# Minibinder variants against a Knr4/Smi1-like protein

A loop arginine, positively charged in a site rich in acidic side chains, stood out on the target, the Knr4/Smi1-like domain-containing protein of Pseudoduganella lutea. The site also included valines on strands, a glycine-rich turn flanked by aspartates, and a helix bearing methionine, leucine and lysine.

Target sequence: MPNDMKFSSPDRKITESDINSVEATIGLLFPSVLRRQYLQSNGGVPEPYVYEDACIDTVVCEFIPIISDRGRCTAVSMYQNLVLDKGIVFLSYFPFAIDGGGDYFFADCSTEIAEVSFFSGELRSLIPLSIGISEFWMKLKPE

The binder was a 65-residue minibinder that faced this surface with its first and third helices.

Starting sequence: GRRERLARQHRFARELREIIDEAAAKGSREALYDAIREMREMAKTPDDEEVARRLIAHMIFMYDL

Backbone model:
């Protein structure tokens, strides 16, 4: 796991109890790797932020906080809207980040590694990246 | 080149996301429409216009505008 990943502008620090409450509210359990991410940083702007592989080439705009004191849209509200209400992906998929064009990165919470997929709004479809969230972090690079 | 384009895209997307978040926090459709107008006016280049177009489409979808 790279120690040089940094997040600026995270939302307020959250606790295990906060995360347990989120899970109860949405009916979804986070894999440990995703839970640890929220404990370390509740959202924020990643540095580095470029994601490029054979499937997609984009910039990660922000990792979305699950709880916010700033009155902003949270990953929980995105899950409730996009997944529970609109049904754009399976119920195990949790939106953890957005790119520079307003498209979403989802983590598949039914997998231990929290497999990452990218939802393209233009295509209305998921593009699996075939990596877990830890490898996703390691693949972020500077512009 | 590519480096400058990606950096501009990231910076501009961040600016627009803050406008979206502030409008959403107000909780009114009028605030969201005002945000859309501001986002269009901030776009200075064809690349900016594409970023704004996509984020506006996201707002329309997310907030049922």
């Amino acid at each position: 796991m790279p120690n040089d990943m940094k997040f600026s502008s995270p939302d307020r620090k959250i606790t295990e109890s906060d995360i347990n409450s989120v899970e109860a509210t949405i009916g979804l359990l986070f894999p440990s790797v995703l839970r640890r991410q929220y404990l370390q940083s509740n959202g924020g702007v990643p540095e580095p932020y470029v994601y490029e592989d054979a499937c997609i080439d984009t910039v990660v705009c922000e990792f979305i906080p699950i709880i916010s004191d700033r009155g902003r849209c949270t990953a929980v509200s995105m899950y409730q809207n996009l997944v529970l209400d609109k049904g754009i992906v399976f119920l195990s998929y949790f939106p953890f980040a957005i790119d520079g064009g307003g498209d979403y990165f989802f983590a598949d919470c039914s997998t231990e590694i929290a497999e990452v997929s990218f939802f393209s709004g233009e295509l209305r479809s998921l593009i699996p990246l075939s990596i877990g969230i830890s490898e996703f972090w390691m693949k972020l690079k500077p512009e | 080149g590519r480096r400058e384009r990606l950096a501009r895209q990231h910076r501009f997307a961040r600016e627009l996301r803050e406008i979206i978040d502030e409008a959403a926090a107000k909780g009114s459709r009028e605030a969201l429409y005002d945000a859309i107008r501001e986002m269009r006016e901030m776009a200075k280049t064809p690349d900016d216009e594409e970023v704004a177009r996509r984020l506006i489409a996201h707002m329309i979808f997310m907030y049922d505008l």

Every structure and every judgment of binding here came from computation, not from experiment. Each variant was made from, and compared with, the working design, meaning the best design up to that point. All mutations were in the binder.

Variant 1. R54Q/Y63M scored far below the starting design. On helix 3, binder R54 had formed a salt bridge with target D103 and rested against G101, while binder Y63 had only grazed target C73. The variant could not be placed reliably on the target. Removing a positive charge beside the acidic turn was a plausible cause, although neither mutation was tried alone.

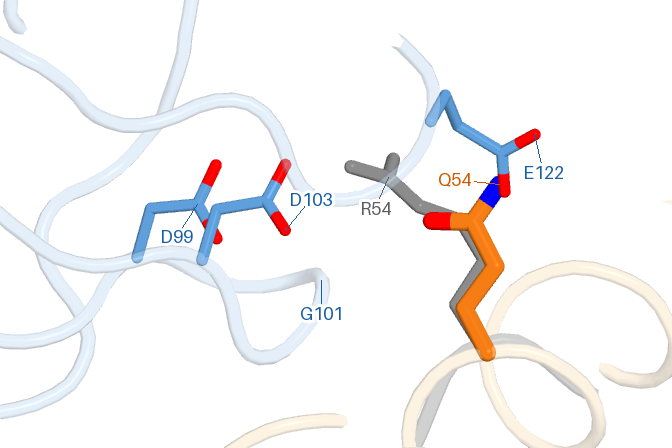
R54Q is overlaid on the earlier design's pose, with the old side chain gray, the new one orange, and target D99, G101, D103 and E122 blue. The close-ups each come from a single predicted structure, whose polar contacts are dashed; the discussion ignores those that don't recur across predictions.

Variant 2. With H10W, the modelled interface deteriorated sharply. Binder H10, on helix 1, had lain against target Y49 and V59 and hydrogen-bonded to the backbone of V60. Tryptophan kept these interactions and also reached target V45, so the contacts did not explain the drop. The larger fused ring may have been hard to accommodate.

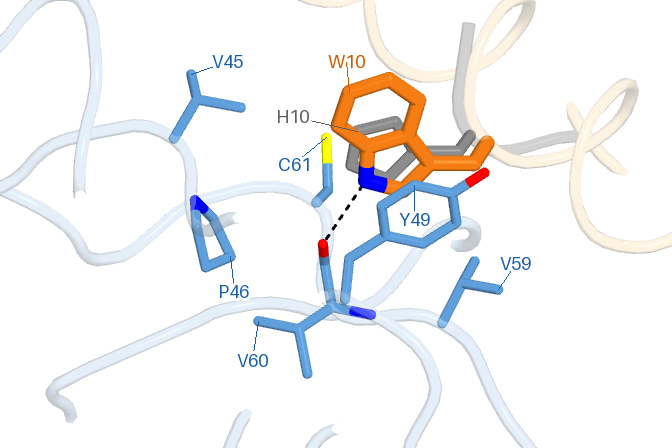
H10W is shown among target V45, Y49, V59 and V60.

Variant 3. D21Y made a much poorer predicted binder. On helix 1, binder D21 had formed a salt bridge with target R72 while sitting near the like charge of target E62. Tyrosine hydrogen-bonded to E62 and lay against E62, R72 and C73. It removed the repulsion along with the salt bridge, and perhaps brought more bulk than suited this loop.

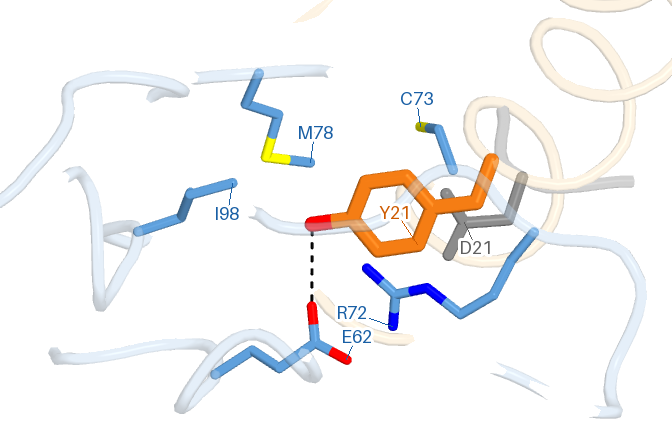
D21Y appears beside target E62, R72 and C73.

Variant 4. H10R scored far below the starting design. Arginine retained the hydrogen bond to the backbone of target V60, added another to that of P46, and touched Y49, V59 and C61. Elsewhere, binder R3 gained a salt bridge with target E52, but binder Q9 and M62 lost contact with target V59 and L82, respectively. A long, charged side chain in this largely nonpolar patch may have shifted the whole binder.

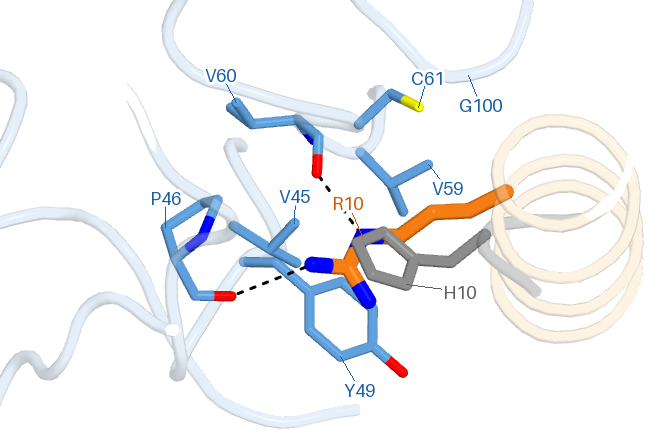
H10R is drawn with target P46, Y49, V59, V60 and C61.

Variant 5. The modelled interface deteriorated greatly with Q9N. Binder Q9 had reached from helix 1 to target V59, and with asparagine there was no dependable model of the complex. The mutation kept the amide and removed one methylene, so lost reach was a possible reason, though the old contact hardly accounted for so large an effect.

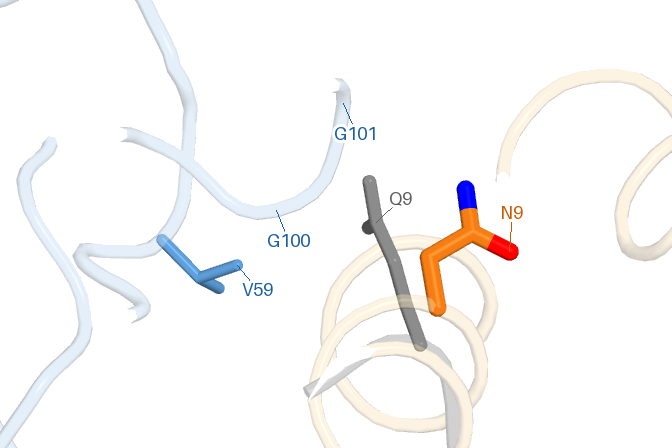
Q9N is shown near target V59, G100 and G101.

Variant 6. H10F scored about level with the starting design and was not carried forward. Phenylalanine could not make the hydrogen bond to target V60, but it stayed against Y49 and V59 and added V45 and C61. Wider nonpolar contact may have offset the loss. Since tryptophan and arginine had kept that bond and still fared badly, a compact ring seemed to matter more at binder position 10 than the bond did.

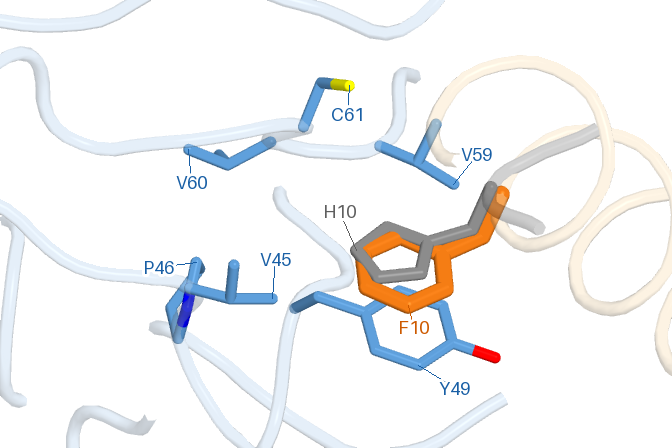
H10F appears among target V45, Y49, V59, V60 and C61.

Variant 7. D21Q improved the modelled interface and became the working design. Glutamine gave up the salt bridge to target R72 but remained against that residue, touched C73 and hydrogen-bonded to its backbone. The repulsion from target E62 disappeared, and new salt bridges joined binder R17 to target E62 and binder E18 to target R72. A slim, neutral side chain apparently let its neighbours pair with these charges, a gain not seen with tyrosine.

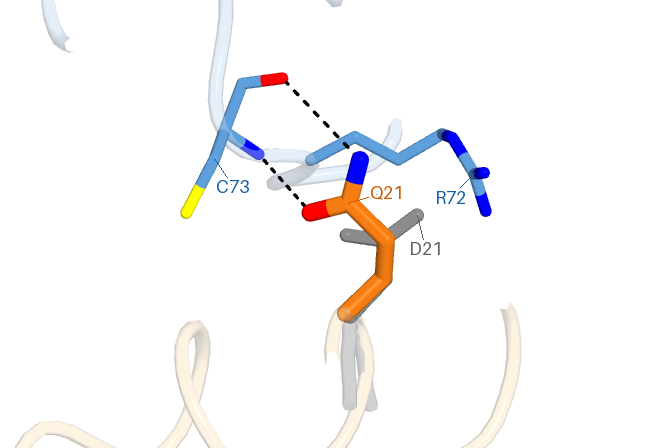
D21Q is shown beside target R72 and C73.

Variant 8. R2L/Q9H was a far poorer predicted binder than the working design. Near the start of helix 1, binder R2 had formed salt bridges with target E52 and D57, and binder Q9 had leaned on target V59. No trustworthy binding arrangement emerged for the variant. Leucine could not replace the charge pairing, which suggested a cause, but its effect could not be separated from that of the histidine.

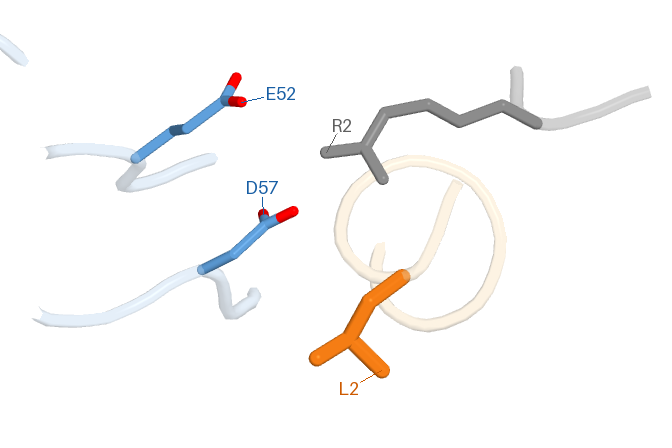
R2L is superimposed on the earlier design's pose, next to target E52 and D57.

Variant 9. A24L scored below the working design. Binder A24, on helix 1, had made no consistent contact with the target, and leucine only brushed target C73. The added hydrophobic surface probably found too little to bury itself against, although so faint a contact left the decline largely unexplained.

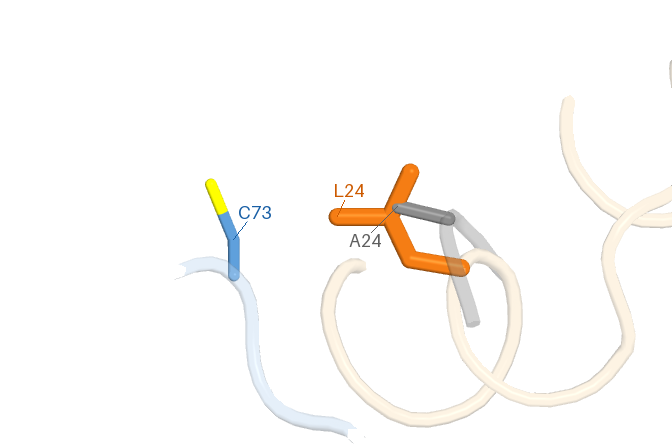
A24L is drawn with target C73.

Variant 10. With A25L/D64I, the modelled interface deteriorated severely. Binder A25, on helix 1, had been at the edge of contact with target G71, while binder D64, in the terminal loop, had formed a salt bridge with target K86. The variant's position on the target was uncertain. Loss of that charge pair, extra bulk beside the target loop, or both could have been responsible.

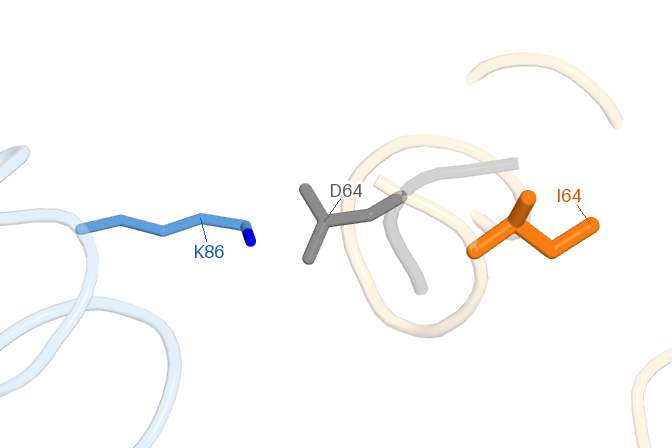
D64I is overlaid on the earlier design's pose beside target K86.

Variant 11. R3F scored far below the working design. Binder R3 had rested against E143, the target's last residue, and the phenylalanine variant gave no reliable complex to inspect. A large nonpolar ring may have been a poor partner for this acidic chain end, with its charged side chain and terminal carboxylate.

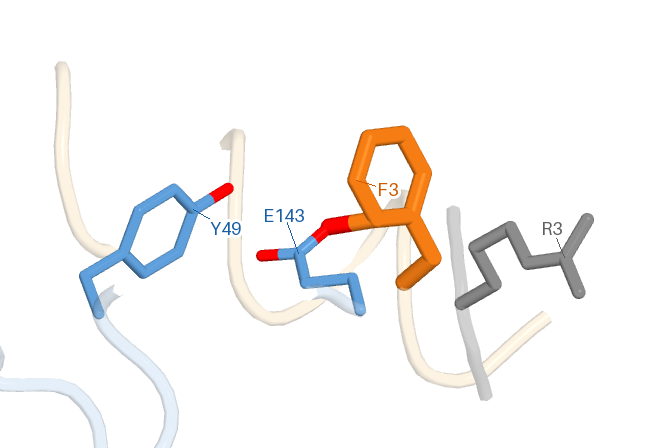
R3F is shown with target Y49 and E143.

Variant 12. R3P/M62F gave a better predicted binder, and both mutations joined D21Q in the working design. Proline preserved the contact with target E143, so a positive charge was not required at binder position 3. On helix 3, phenylalanine retained methionine's contacts with target M78, N81 and L82, including the backbone hydrogen bond to N81. It also gained a backbone hydrogen bond to target K86 and reached C73, against which binder Q21 no longer packed. The ring may have filled this hydrophobic patch more fully, and proline often suits the first turn of a helix, but neither contribution was isolated.

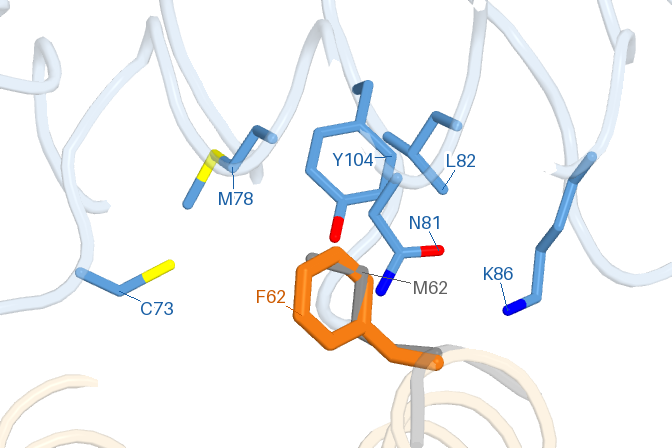
M62F appears among target C73, M78, N81, L82 and K86.

Variant 13. The modelled interface deteriorated markedly with Q21W/H58Y. Tryptophan stayed against target R72 but lost glutamine's hydrogen bond to the C73 backbone. On helix 3, tyrosine lost histidine's hydrogen bond to target Y104 while lying against M78, I98 and Y104. Despite some new packing elsewhere, the salt bridge from binder R54 to target D99 disappeared, as did the backbone hydrogen bond from binder F62 to target K86. Larger rings seemed to have displaced useful polar interactions, echoing D21Y, though either mutation could have dominated.

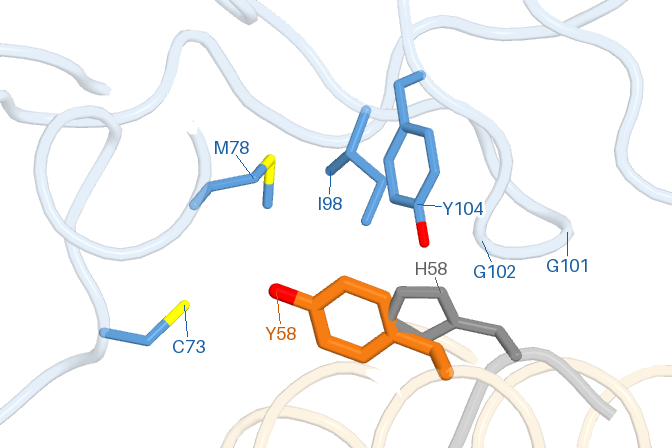
H58Y is drawn with target M78, I98, G101, G102 and Y104.

Variant 14. P3I produced a much poorer predicted binder. Binder P3 had touched target E143, whereas the isoleucine variant could not be positioned with any certainty. Arginine and proline had both been accommodated here, and phenylalanine and isoleucine had not. That pattern suggested that bulky hydrophobic side chains suited this end of helix 1 poorly.

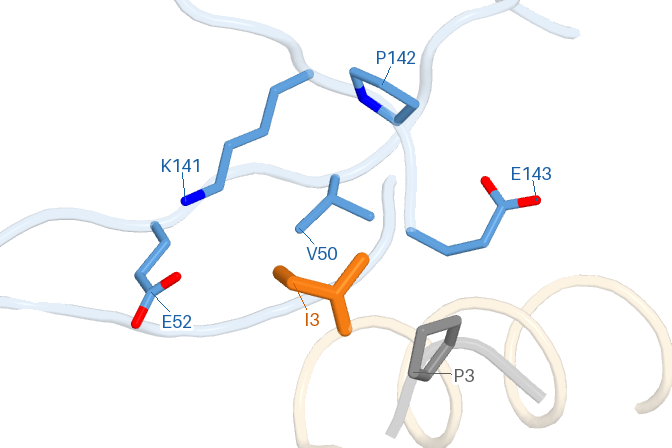
P3I is laid onto the earlier design's pose near target V50, E52, P142 and E143.

Variant 15. F61Y left the modelled interface about as good as before, and the working design kept phenylalanine. Binder F61, on helix 3, had contacted target K86, I88 and R124. Tyrosine held on to K86 and I88 but not R124, and binder F62 lost its backbone hydrogen bond to target K86. The shared ring probably supplied most of what this position offered, and the hydroxyl found no partner on the target.

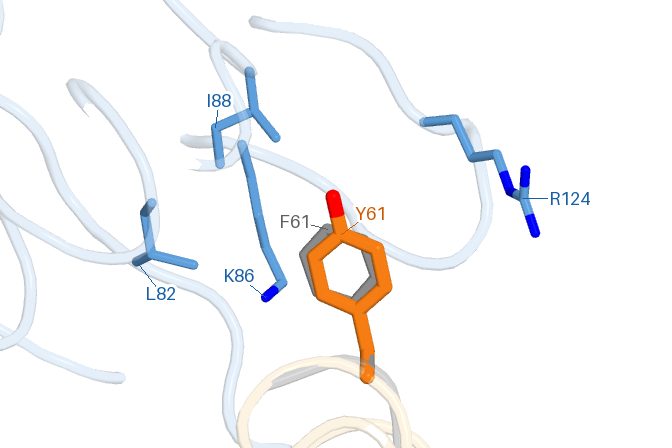
F61Y is shown among target L82, K86, I88 and R124.

Variant 16. R17N/L55T scored on a par with the working design and was not adopted. Binder R17 had lain against target C61 and I98 and paired with E62, at the price of sitting near the positive R72. Asparagine kept the C61 contact and hydrogen-bonded to E62. On helix 3, threonine only skimmed target G101 and G102, where leucine had rested on G101. Binder A13 gained contact with target C61, and binder E18 lost its salt bridge to target R72. Relief of repulsion may have balanced the losses, but opposing effects of the two mutations could not be excluded.

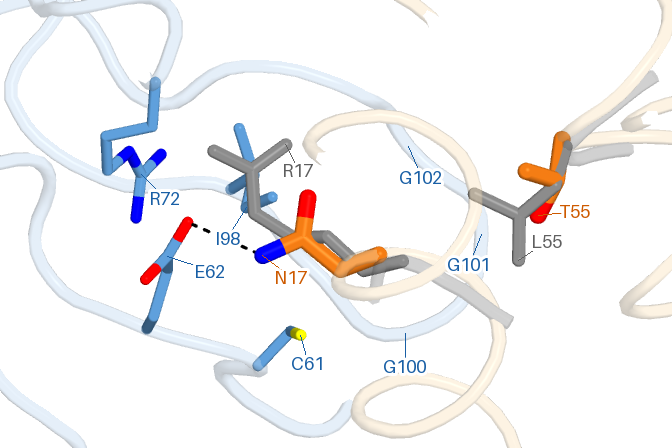
R17N and L55T appear with target C61, E62, R72, I98, G101 and G102.

Variant 17. With H58N the modelled interface improved, and the mutation entered the working design. Histidine had lain against target Y104 and hydrogen-bonded to it. Asparagine instead settled on target G102, hydrogen-bonding to the backbones of G101 and G102 and to D103. Binder L55 also gained a backbone-to-backbone hydrogen bond with target G101, and binder F61 came against target L82. Glycines leave the main chain accessible, so a short amide probably matched this turn better than a ring did.

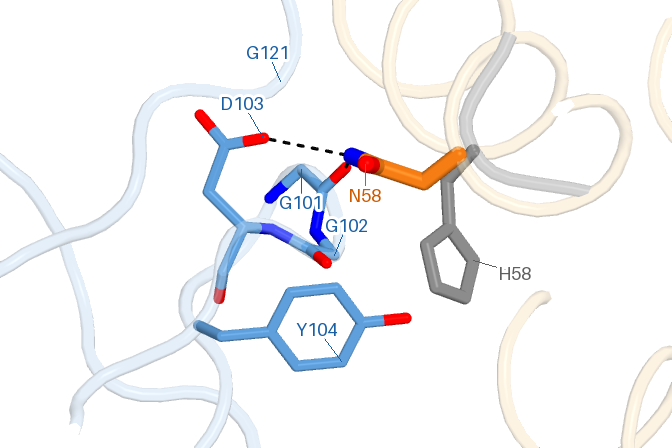
H58N is drawn beside target G101, G102, D103 and Y104.

Variant 18. R54H/D64W fell far below the working design in the predictions. Binder R54 had formed salt bridges with target D99 and D103, and binder D64 with target K86. Histidine, shorter and mostly neutral, and uncharged tryptophan were unlikely to replace these pairings, and no well-defined complex was obtained. The result resembled variants 1 and 10, although neither position was ever mutated alone.

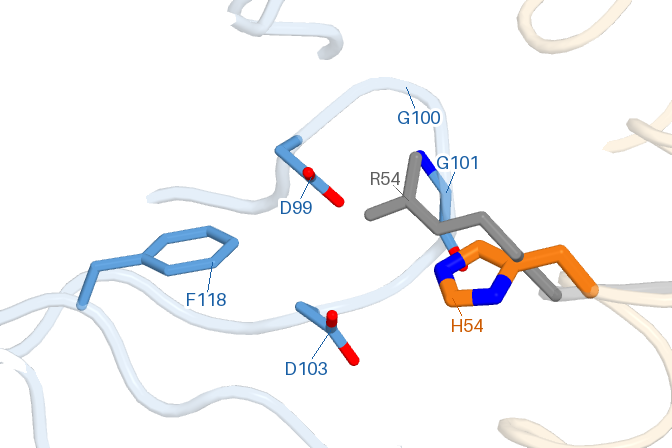
R54H is shown near target D99, G101, D103 and F118.

Variant 19. Q9I was about an equal predicted binder, so the working design retained glutamine. Isoleucine made only glancing contact with target V59, and binder L6 lost its own contact with that valine. Close packing from position 9 therefore seemed dispensable, as did the amide. Lost reach thus became a weak explanation for Q9N; asparagine's low helix propensity was an alternative that the contacts could not test.

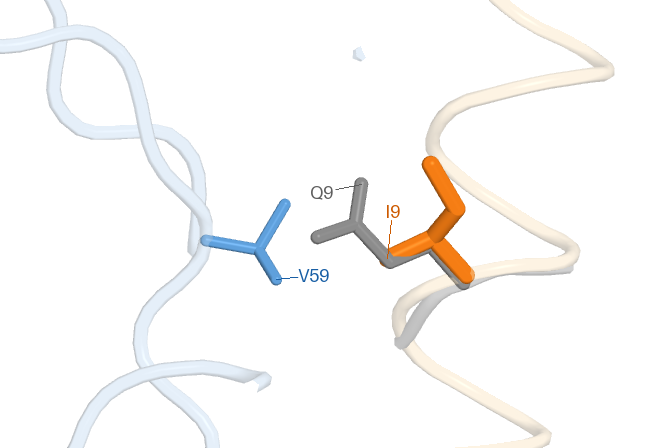
Q9I appears beside target V59.

The best design overall was variant 17, which carried R3P/D21Q/H58N/M62F. It was a far better predicted binder than the starting design, and its interface was modelled with confidence.

Final sequence: GRPERLARQHRFARELREIIQEAAAKGSREALYDAIREMREMAKTPDDEEVARRLIANMIFFYDL

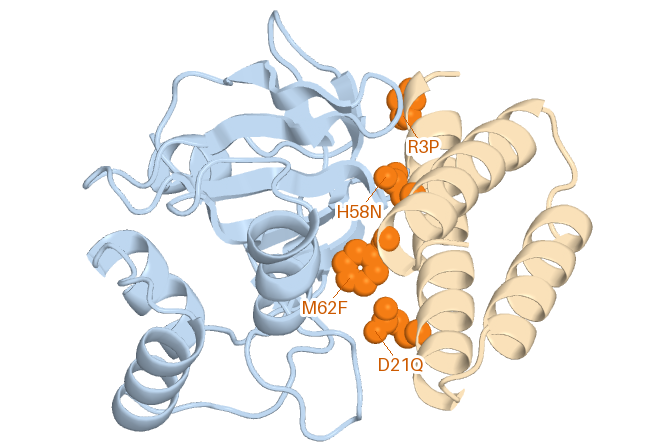
The whole final complex is shown with the target pale blue, the binder pale orange, and the side chains that differ from the start as orange spheres.

Along binder helix 1, the predictions favored a compact ring, histidine or phenylalanine, at position 10 against target Y49 and V59. At position 21 they favored neutral glutamine, which bonded to the backbone of target C73 while binder R17 and E18 paired with target E62 and R72. On helix 3 they favored a short amide at position 58, facing the target's G101–D103 turn. Aromatic rings at binder positions 61 and 62 covered the patch around target M78, L82, K86 and I88, with the gain from F62 seen only together with proline at position 3.

The favored designs also kept complementary charges: binder R2 against target E52 and D57, binder R54 against target D99 and D103, and binder D64 against target K86, although the evidence for each came from paired mutations. The predictions argued against tryptophan or arginine at binder position 10, large aromatics at 21, bulky hydrophobic residues at 3, asparagine at 9 and leucine at 24. Overall, they favored matched charges and modest polar side chains that reached the target's backbone, with hydrophobic bulk reserved for surfaces that could receive it.